# Antibody Fv variants against an Agaricomycetes exonuclease domain-containing protein

An aspartate on a β-strand, with other acidic residues nearby and hydrophobic side chains alongside, marked the site on this target, an exonuclease domain-containing protein from Agaricomycetes. All structures and binding effects described here came from computer models of the interface, and none was measured.

Target sequence: MEPRPLDWAAGPLVWVDCEMTGLDPRTDKILEIAVLITNGDLELVDGGISYIIRTDKEVLDKMGDWCQTTHGASGLTEACIESPYTKDFVQQQVLSYIKKWIPKERLGVLAGNSVHMDRMFLAQEMPDILEHLHYR

Starting Fv: VH: QVQLVQSGAEVKKPGASVKVSCKGSGYTFTIFYIHWVRQAPGQRLEWIGEIYPGDGDTKYNQKFKGRVTLTVDISASTAYMELSSLRSEDTAVYYCARDFGSSPFDIWGQGTLVTVSS VL: DVVMTQSPLSLPVTPGEPASISCRSSQSFLERFSNKRFNWYLQKPGQSPQLLIYGASIRFSGVPDRFSGSGSGTDFTLKISRVEAEDVGVYYCMQAGLITYTFGQGTKVEIK

Backbone model:
Amino acid sequence: MEPRPLDWAAGPLVWVDCEMTGLDPRTDKILEIAVLITNGDLELVDGGISYIIRTDKEVLDKMGDWCQTTHGASGLTEACIESPYTKDFVQQQVLSYIKKWIPKERLGVLAGNSVHMDRMFLAQEMPDILEHLHYR
Amino acid sequence: QVQLVQSGAEVKKPGASVKVSCKGSGYTFTIFYIHWVRQAPGQRLEWIGEIYPGDGDTKYNQKFKGRVTLTVDISASTAYMELSSLRSEDTAVYYCARDFGSSPFDIWGQGTLVTVSS
Amino acid sequence: DVVMTQSPLSLPVTPGEPASISCRSSQSFLERFSNKRFNWYLQKPGQSPQLLIYGASIRFSGVPDRFSGSGSGTDFTLKISRVEAEDVGVYYCMQAGLITYTFGQGTKVEIK
Repeated sequence: MEPRPLDWAAGPLVWVDCEMTGLDPRTDKILEIAVLITNGDLELVDGGISYIIRTDKEVLDKMGDWCQTTHGASGLTEACIESPYTKDFVQQQVLSYIKKWIPKERLGVLAGNSVHMDRMFLAQEMPDILEHLHYR
Repeated sequence: QVQLVQSGAEVKKPGASVKVSCKGSGYTFTIFYIHWVRQAPGQRLEWIGEIYPGDGDTKYNQKFKGRVTLTVDISASTAYMELSSLRSEDTAVYYCARDFGSSPFDIWGQGTLVTVSS
Repeated sequence: DVVMTQSPLSLPVTPGEPASISCRSSQSFLERFSNKRFNWYLQKPGQSPQLLIYGASIRFSGVPDRFSGSGSGTDFTLKISRVEAEDVGVYYCMQAGLITYTFGQGTKVEIK
């Protein structure tokens, strides 16, 4: 059966989780983004998507000690160097995925645990995603 | 040194309210979430809610919705948890904790014992 | 809501021997979401909890390498390769669900 897009009555939520080079959204970069979509009853529409963003070693070497340790240990640092996906490509793929389930603008609500940092980074680096979503 | 320091123990009667403070130091207070967690005697840890000090936005465990209010005073680098309509089962140690992003609570306060008894 | 189920709840150990604690989440997400949102804490007697492992497998600063975490999806394991007397306390798993943060019941590790 064809997937059915979510409407207003379904209460669609767009759950995001980002990894970054640091805590300053004006200067730090998004390294990875994962997205899940649910209705208002928290029922998943599918398995979601995730992307690791190609990031030059020079940028990764400038991260603070906490980030270098954490992302090195998780394998994210090496995965960023090897990723074929640019930031712009990832933004378009994430936006396309969100539009597949939530085609109406300003309908999906950004959600997540500790999501305020993710929102600030999206506003700076992937604004097309936020422009599609509800401001709350 | 990064630390969270909480206010002292409280003894309250049923129906009263309590307000616990959590002062952060050694880091930029406004950019890390503060979570509140409690532990009743002999029980597991229980998440109460979170606040983002930068804009005061909150999220609450639905179990406590309507009875708990989280606030911050940015100028004092202090977060507050107020719990109203206290019951004897609210007797617990209440902790604040800092979230370094994506859910790990890396710095915890020393805990505040709240005892509710008639 | 996510339910976190730990096993065992009580773990008497002899110093120098290995220990293993399991934690199962009632809910699964993308593997990266699940692992990234999964953490282990130790609460030593009379102390606040302290972070041991985050992201399912990453040791927090200052945590000895005898502690290791593994697992993915819904099944996670904390291992202590050689238990020392200072390792006694209650170990909690925790996962951030879509709405709430949920701790396991705790596993009390004590010297027998």

Numbering runs sequentially along each chain, without an antibody scheme, and binder residues are labelled heavy or light. In the starting model, that aspartate, target D17, and its neighbour E19 formed salt bridges with light K36. The heavy chain surrounded target H116 and reached L23 and W66, while the light chain covered target W15, A34 and L36.

## Heavy S102K/light R37H

Our calculations indicated that heavy S102K/light R37H favored complex formation. In CDR-H3, heavy S102 had only grazed target D17 and E19, whereas the lysine formed salt bridges with D17 and D118 and packed against S114. In CDR-L1, light H37 hydrogen-bonded to target D17, where the arginine had bonded to N113. A long cationic side chain plausibly suited this acidic patch, although the pair did not separate the two contributions. Both substitutions entered the parent sequence, the base for subsequent variants.

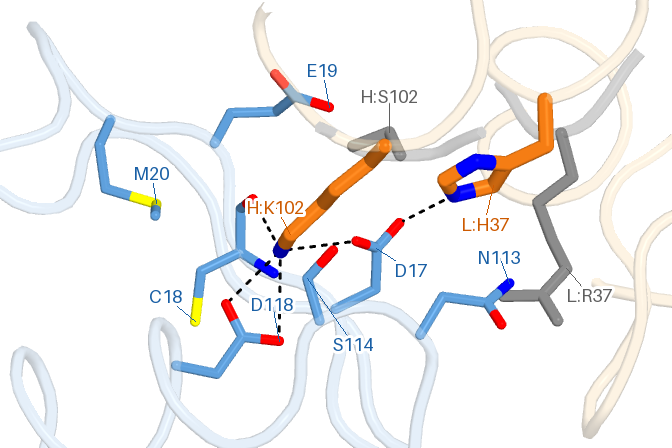
Heavy S102K/light R37H beside target D17, E19, N113, S114 and D118, with old side chains in gray, new ones in orange and target residues in blue. Throughout, dashed lines are the polar contacts of just the one model drawn; only those that persist from model to model count as bonds in the text.

## Heavy F100Y/light I58L

The heavy F100Y/light I58L variant was expected to bind more weakly than the parent sequence. Heavy F100 had rested against target L23 and W66, and light I58, in CDR-L2, against A73. The variant could not be placed reliably, so its contacts were unknown. Either an added hydroxyl on a hydrophobic surface or the altered branching could have been responsible, and neither was kept.

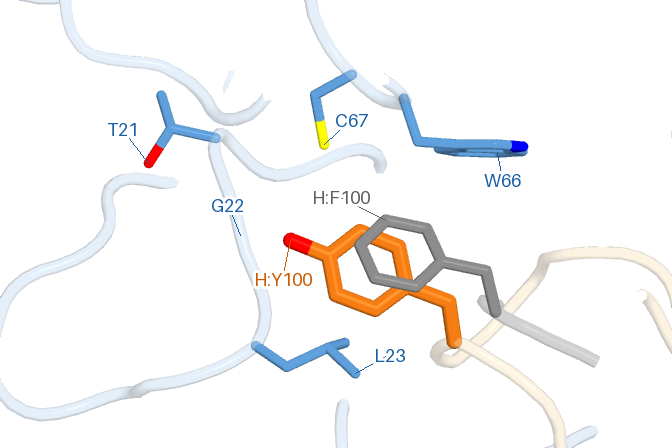
Heavy F100Y near target L23, W66 and C67.

## Heavy K102S

Heavy K102S made the Fv a worse predicted binder. Serine could not supply the lysine's salt bridges to target D17 and D118, and no dependable model of the complex emerged. Because light H37 stayed in place, this reversion showed that the lysine mattered in its own right, probably through its charge and reach. The lysine was retained.

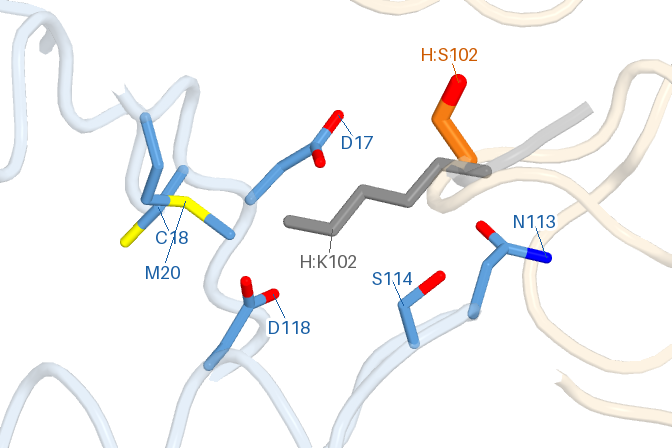
Heavy K102S with target D17, S114 and D118.

## Light R32Y

With light R32Y, modelled target engagement was comparable to that of the parent sequence. The CDR-L1 arginine had formed a salt bridge with target E32, and the tyrosine lay against A34 instead. Light K36 also lost its bridge to target D17, while heavy Y33 gained packing on target H116. New packing may have offset the lost charge pairs, but the substitution was not adopted.

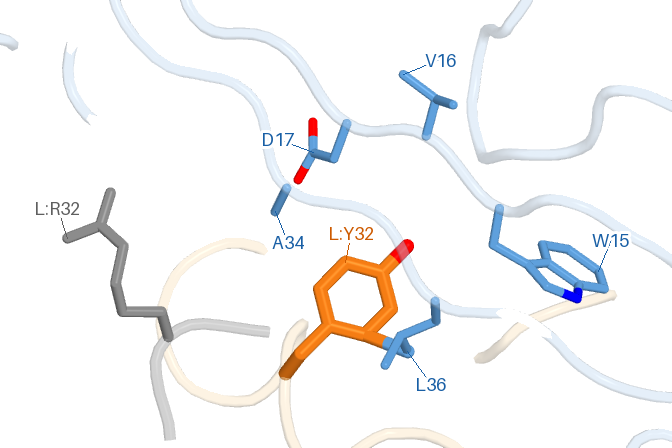
Light R32Y near target D17, A34 and L36, with the old binder laid onto the new pose.

## Heavy D55Y/K59N

The calculations indicated that heavy D55Y/K59N disfavored complex formation. In CDR-H2, heavy D55 had hydrogen-bonded to and packed against target H116, and heavy K59 had bonded to the backbone of target G112. The tyrosine lay on target M120 instead, and the shorter asparagine found no steady partner. The new contacts apparently did not repay the lost ones, and the pair was dropped.

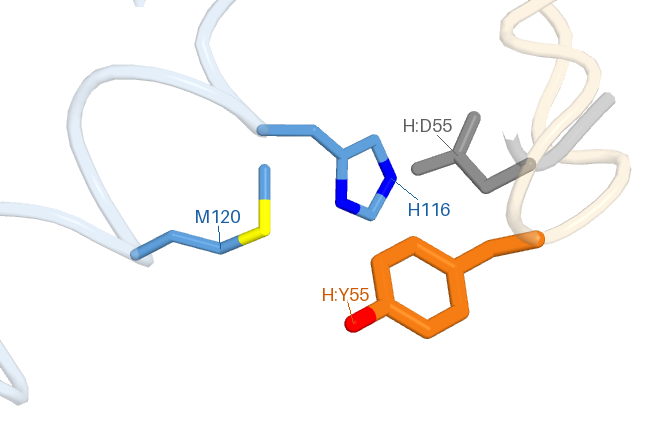
Heavy D55Y with target H116 and M120.

## Heavy F100D

Weaker binding than the parent sequence was expected of heavy F100D. The substitution removed the ring that had covered target L23 and W66, and the variant's position on the target was uncertain. A small, charged carboxylate was probably a poor match for those nonpolar side chains, so phenylalanine stayed.

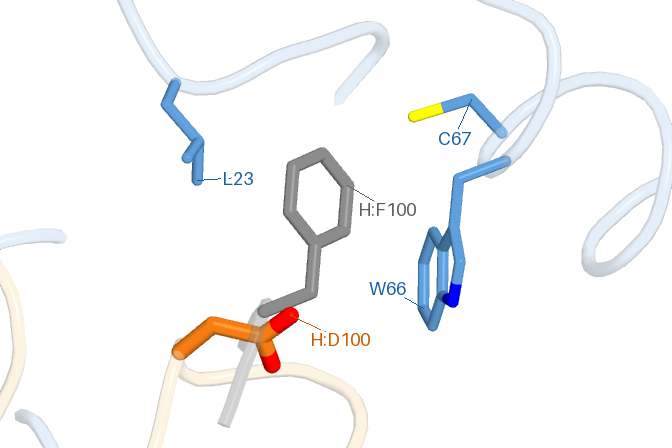
Heavy F100D beside target L23, W66 and C67.

## Heavy F100M/light L30I

Heavy F100M/light L30I left predicted binding about the same. The methionine kept contact with target W66 but not L23. In CDR-L1, light I30 preserved the leucine's packing on target L36, G47 and G48 but missed I49. Both replacements were hydrophobic, which may explain the tolerance. The parent sequence was unchanged.

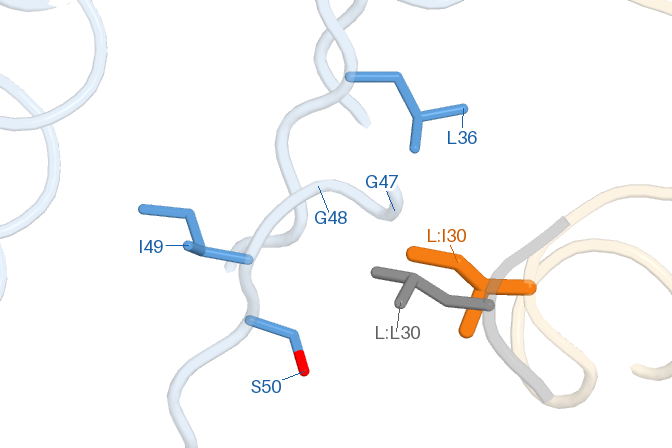
Light L30I with target L36, G47, G48 and I49.

## Heavy Y52E/light H37G

Computed target engagement fell with heavy Y52E/light H37G. Heavy Y52 had only brushed target M117, while light H37 had hydrogen-bonded to target D17. No trustworthy pose was obtained. Glycine removed that bonding side chain, and glutamate added charge to an already acidic CDR-H2, so either could have contributed. Both were set aside.

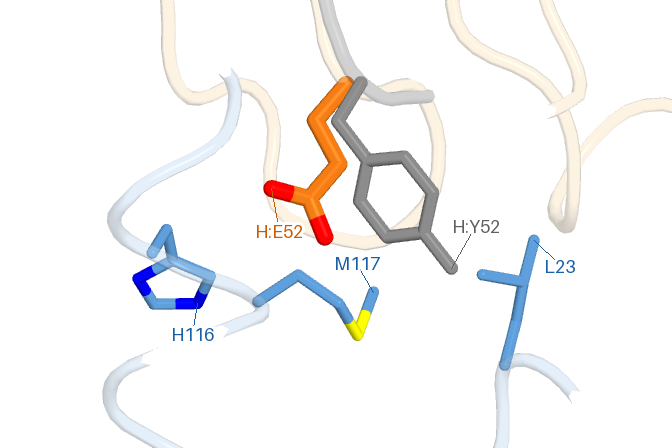
Heavy Y52E near target L23, H116 and M117, with the variant laid onto the earlier design's pose.

## Light F33W/K36R

Our calculations indicated that light F33W/K36R strongly favored complex formation. Light F33 had packed against target D17 and L36, and the larger indole added W15, V16 and A34. Light R36 kept the lysine's salt bridges to target D17 and E19 and added one to E32, although heavy F100 lost contact with target L23. Broader coverage of the strands and a guanidinium able to span several carboxylates were both plausible causes. These CDR-L1 substitutions joined the parent sequence together.

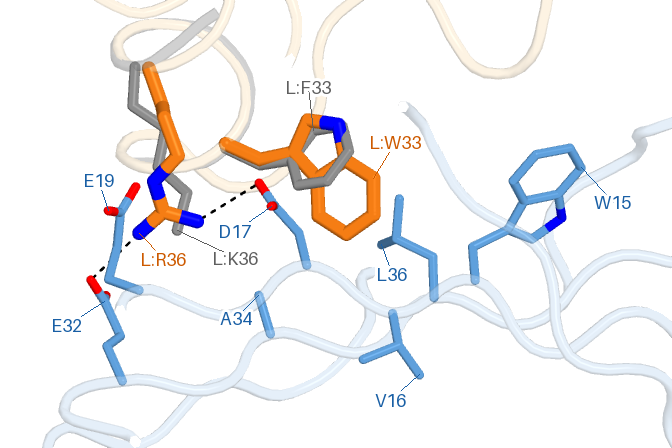
Light F33W/K36R with target W15, V16, D17, E19, E32, A34 and L36.

## Light L30Y/A96P

The light L30Y/A96P variant was expected to bind less tightly than the updated parent sequence. Light L30 had lain across target L36 and G47 through I49, but the tyrosine met A34 and S50, and light W33 lost its packing on target W15, V16 and A34. Light position 96, in CDR-L3, scarcely reached target N113 as either residue. The tyrosine may have crowded the tryptophan, though proline could also have altered its own loop. Neither was carried forward.

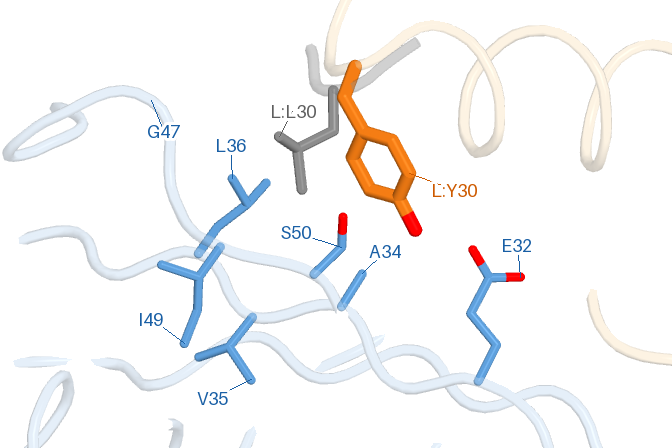
Light L30Y near target A34, L36, I49 and S50.

## Heavy D99S/light R32Y

Heavy D99S/light R32Y made predicted binding far worse. Heavy D99 had hydrogen-bonded to target S114, and light R32 had paired with target E32. The variant gave no reliable pose and was discarded. Since light R32Y alone had been neutral, suspicion fell on heavy D99S, but that earlier test used a different parent sequence and could not settle the matter.

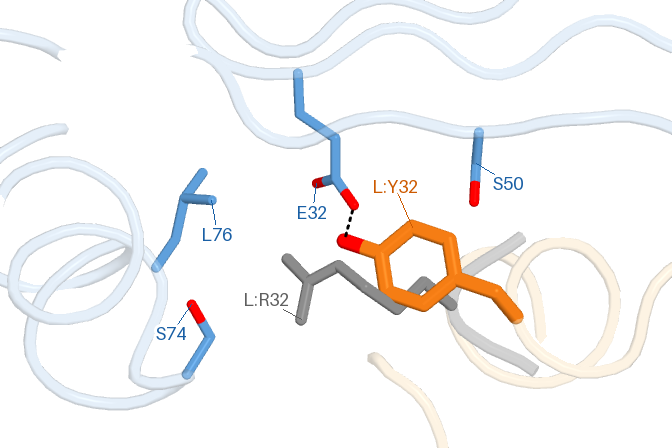
Light R32Y with target E32, S50, S74 and L76.

## Heavy F100I

Heavy F100I had little effect on modelled target engagement. The phenylalanine by now packed only on target W66, and isoleucine made just glancing contact with L23 and W66. Together with the methionine and aspartate results, this suggested that nonpolar character mattered more than the ring itself. The parent sequence kept phenylalanine.

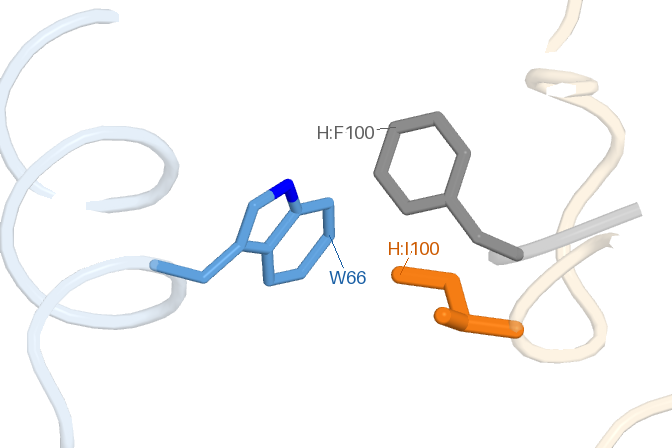
Heavy F100I beside target W66.

## Heavy D55I/light R36H

By our calculations, heavy D55I/light R36H was roughly neutral toward complex formation. Heavy I55 still packed on target H116, and heavy D57 gained a hydrogen bond to it, perhaps replacing the one lost. Light H36 gave up the arginine's salt bridges but hydrogen-bonded to and packed against target E19. The contacts did not fully explain why losing those bridges cost so little. The pair was not adopted.

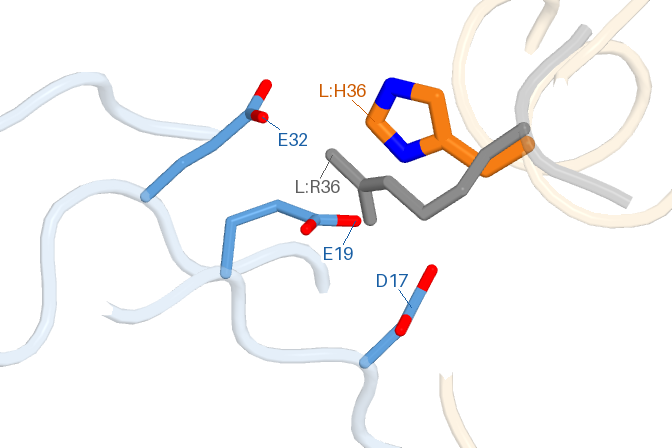
Light R36H with target D17, E19 and E32.

## Light H37T

The light H37T variant was expected to bind far more weakly than the parent sequence. Histidine had both packed against and hydrogen-bonded to target D17, whereas threonine merely skimmed N113. Elsewhere some contacts formed, but heavy K59 lost its bond to target G112 and light F29 its packing on target L36. The short, branched side chain probably could not fill the space beside the aspartate, and histidine was kept.

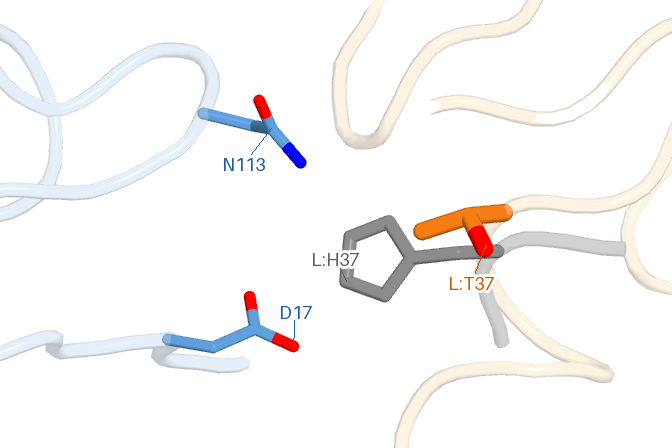
Light H37T beside target D17 and N113.

## Light I99G

Light I99G made the Fv a better predicted binder. The CDR-L3 isoleucine had packed on target W15 and L42, while glycine only brushed W15 and N113. Light Y101 gained packing on target N113, but light R36 lost its contacts with target D17, and light H37 its hydrogen bond to that residue. These changes did not readily explain the gain, though glycine may have let the loop settle more comfortably. The substitution was carried forward.

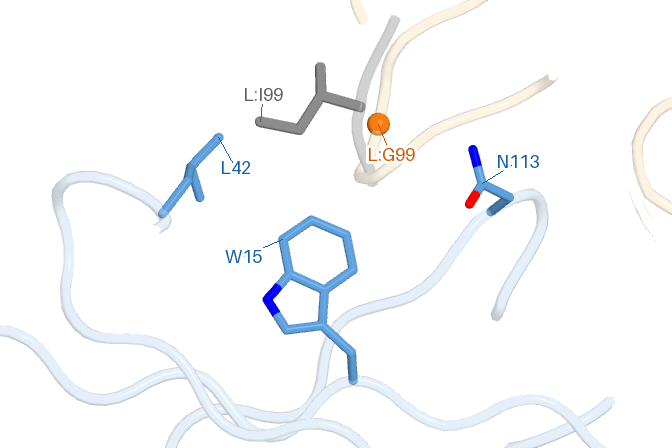
Light I99G near target W15, L42 and N113.

## Heavy S102K with light F33W/K36R/R37H/I99G

This combination was the best design overall, with a confidently modelled interface and far better predicted binding than the starting Fv.

Final Fv: VH: QVQLVQSGAEVKKPGASVKVSCKGSGYTFTIFYIHWVRQAPGQRLEWIGEIYPGDGDTKYNQKFKGRVTLTVDISASTAYMELSSLRSEDTAVYYCARDFGKSPFDIWGQGTLVTVSS VL: DVVMTQSPLSLPVTPGEPASISCRSSQSFLERWSNRHFNWYLQKPGQSPQLLIYGASIRFSGVPDRFSGSGSGTDFTLKISRVEAEDVGVYYCMQAGLGTYTFGQGTKVEIK

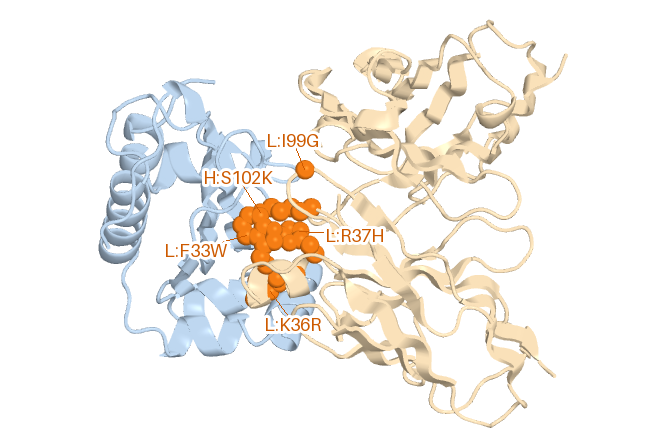
The whole final complex, with the target in pale blue, the binder in pale orange and side chains that differ from the start as orange spheres.

## What the target wanted from a binder

At the acidic patch, the predictions favored lysine at heavy 102, bridging target D17 and D118, and histidine at light 37, packed against target D17. They also favored tryptophan at light 33, spread over the target strands, together with arginine at light 36 near target E19 and E32, although histidine was tolerated there in one pairing.

Around that core, the models preferred an aliphatic residue at light 30 against target L36, a nonpolar one at heavy 100 near target W66, and glycine over isoleucine at light 99. The hydrogen bonds from heavy D99 to target S114 and from heavy K59 to target G112 looked worth preserving, on the evidence of paired substitutions only.

The clearest things to avoid were serine at heavy 102, threonine at light 37 and aspartate at heavy 100, each of which weakened predicted binding on its own. Tyrosine at light 30, heavy 55 or heavy 100 also appeared in variants predicted to bind more weakly, but always alongside a second substitution.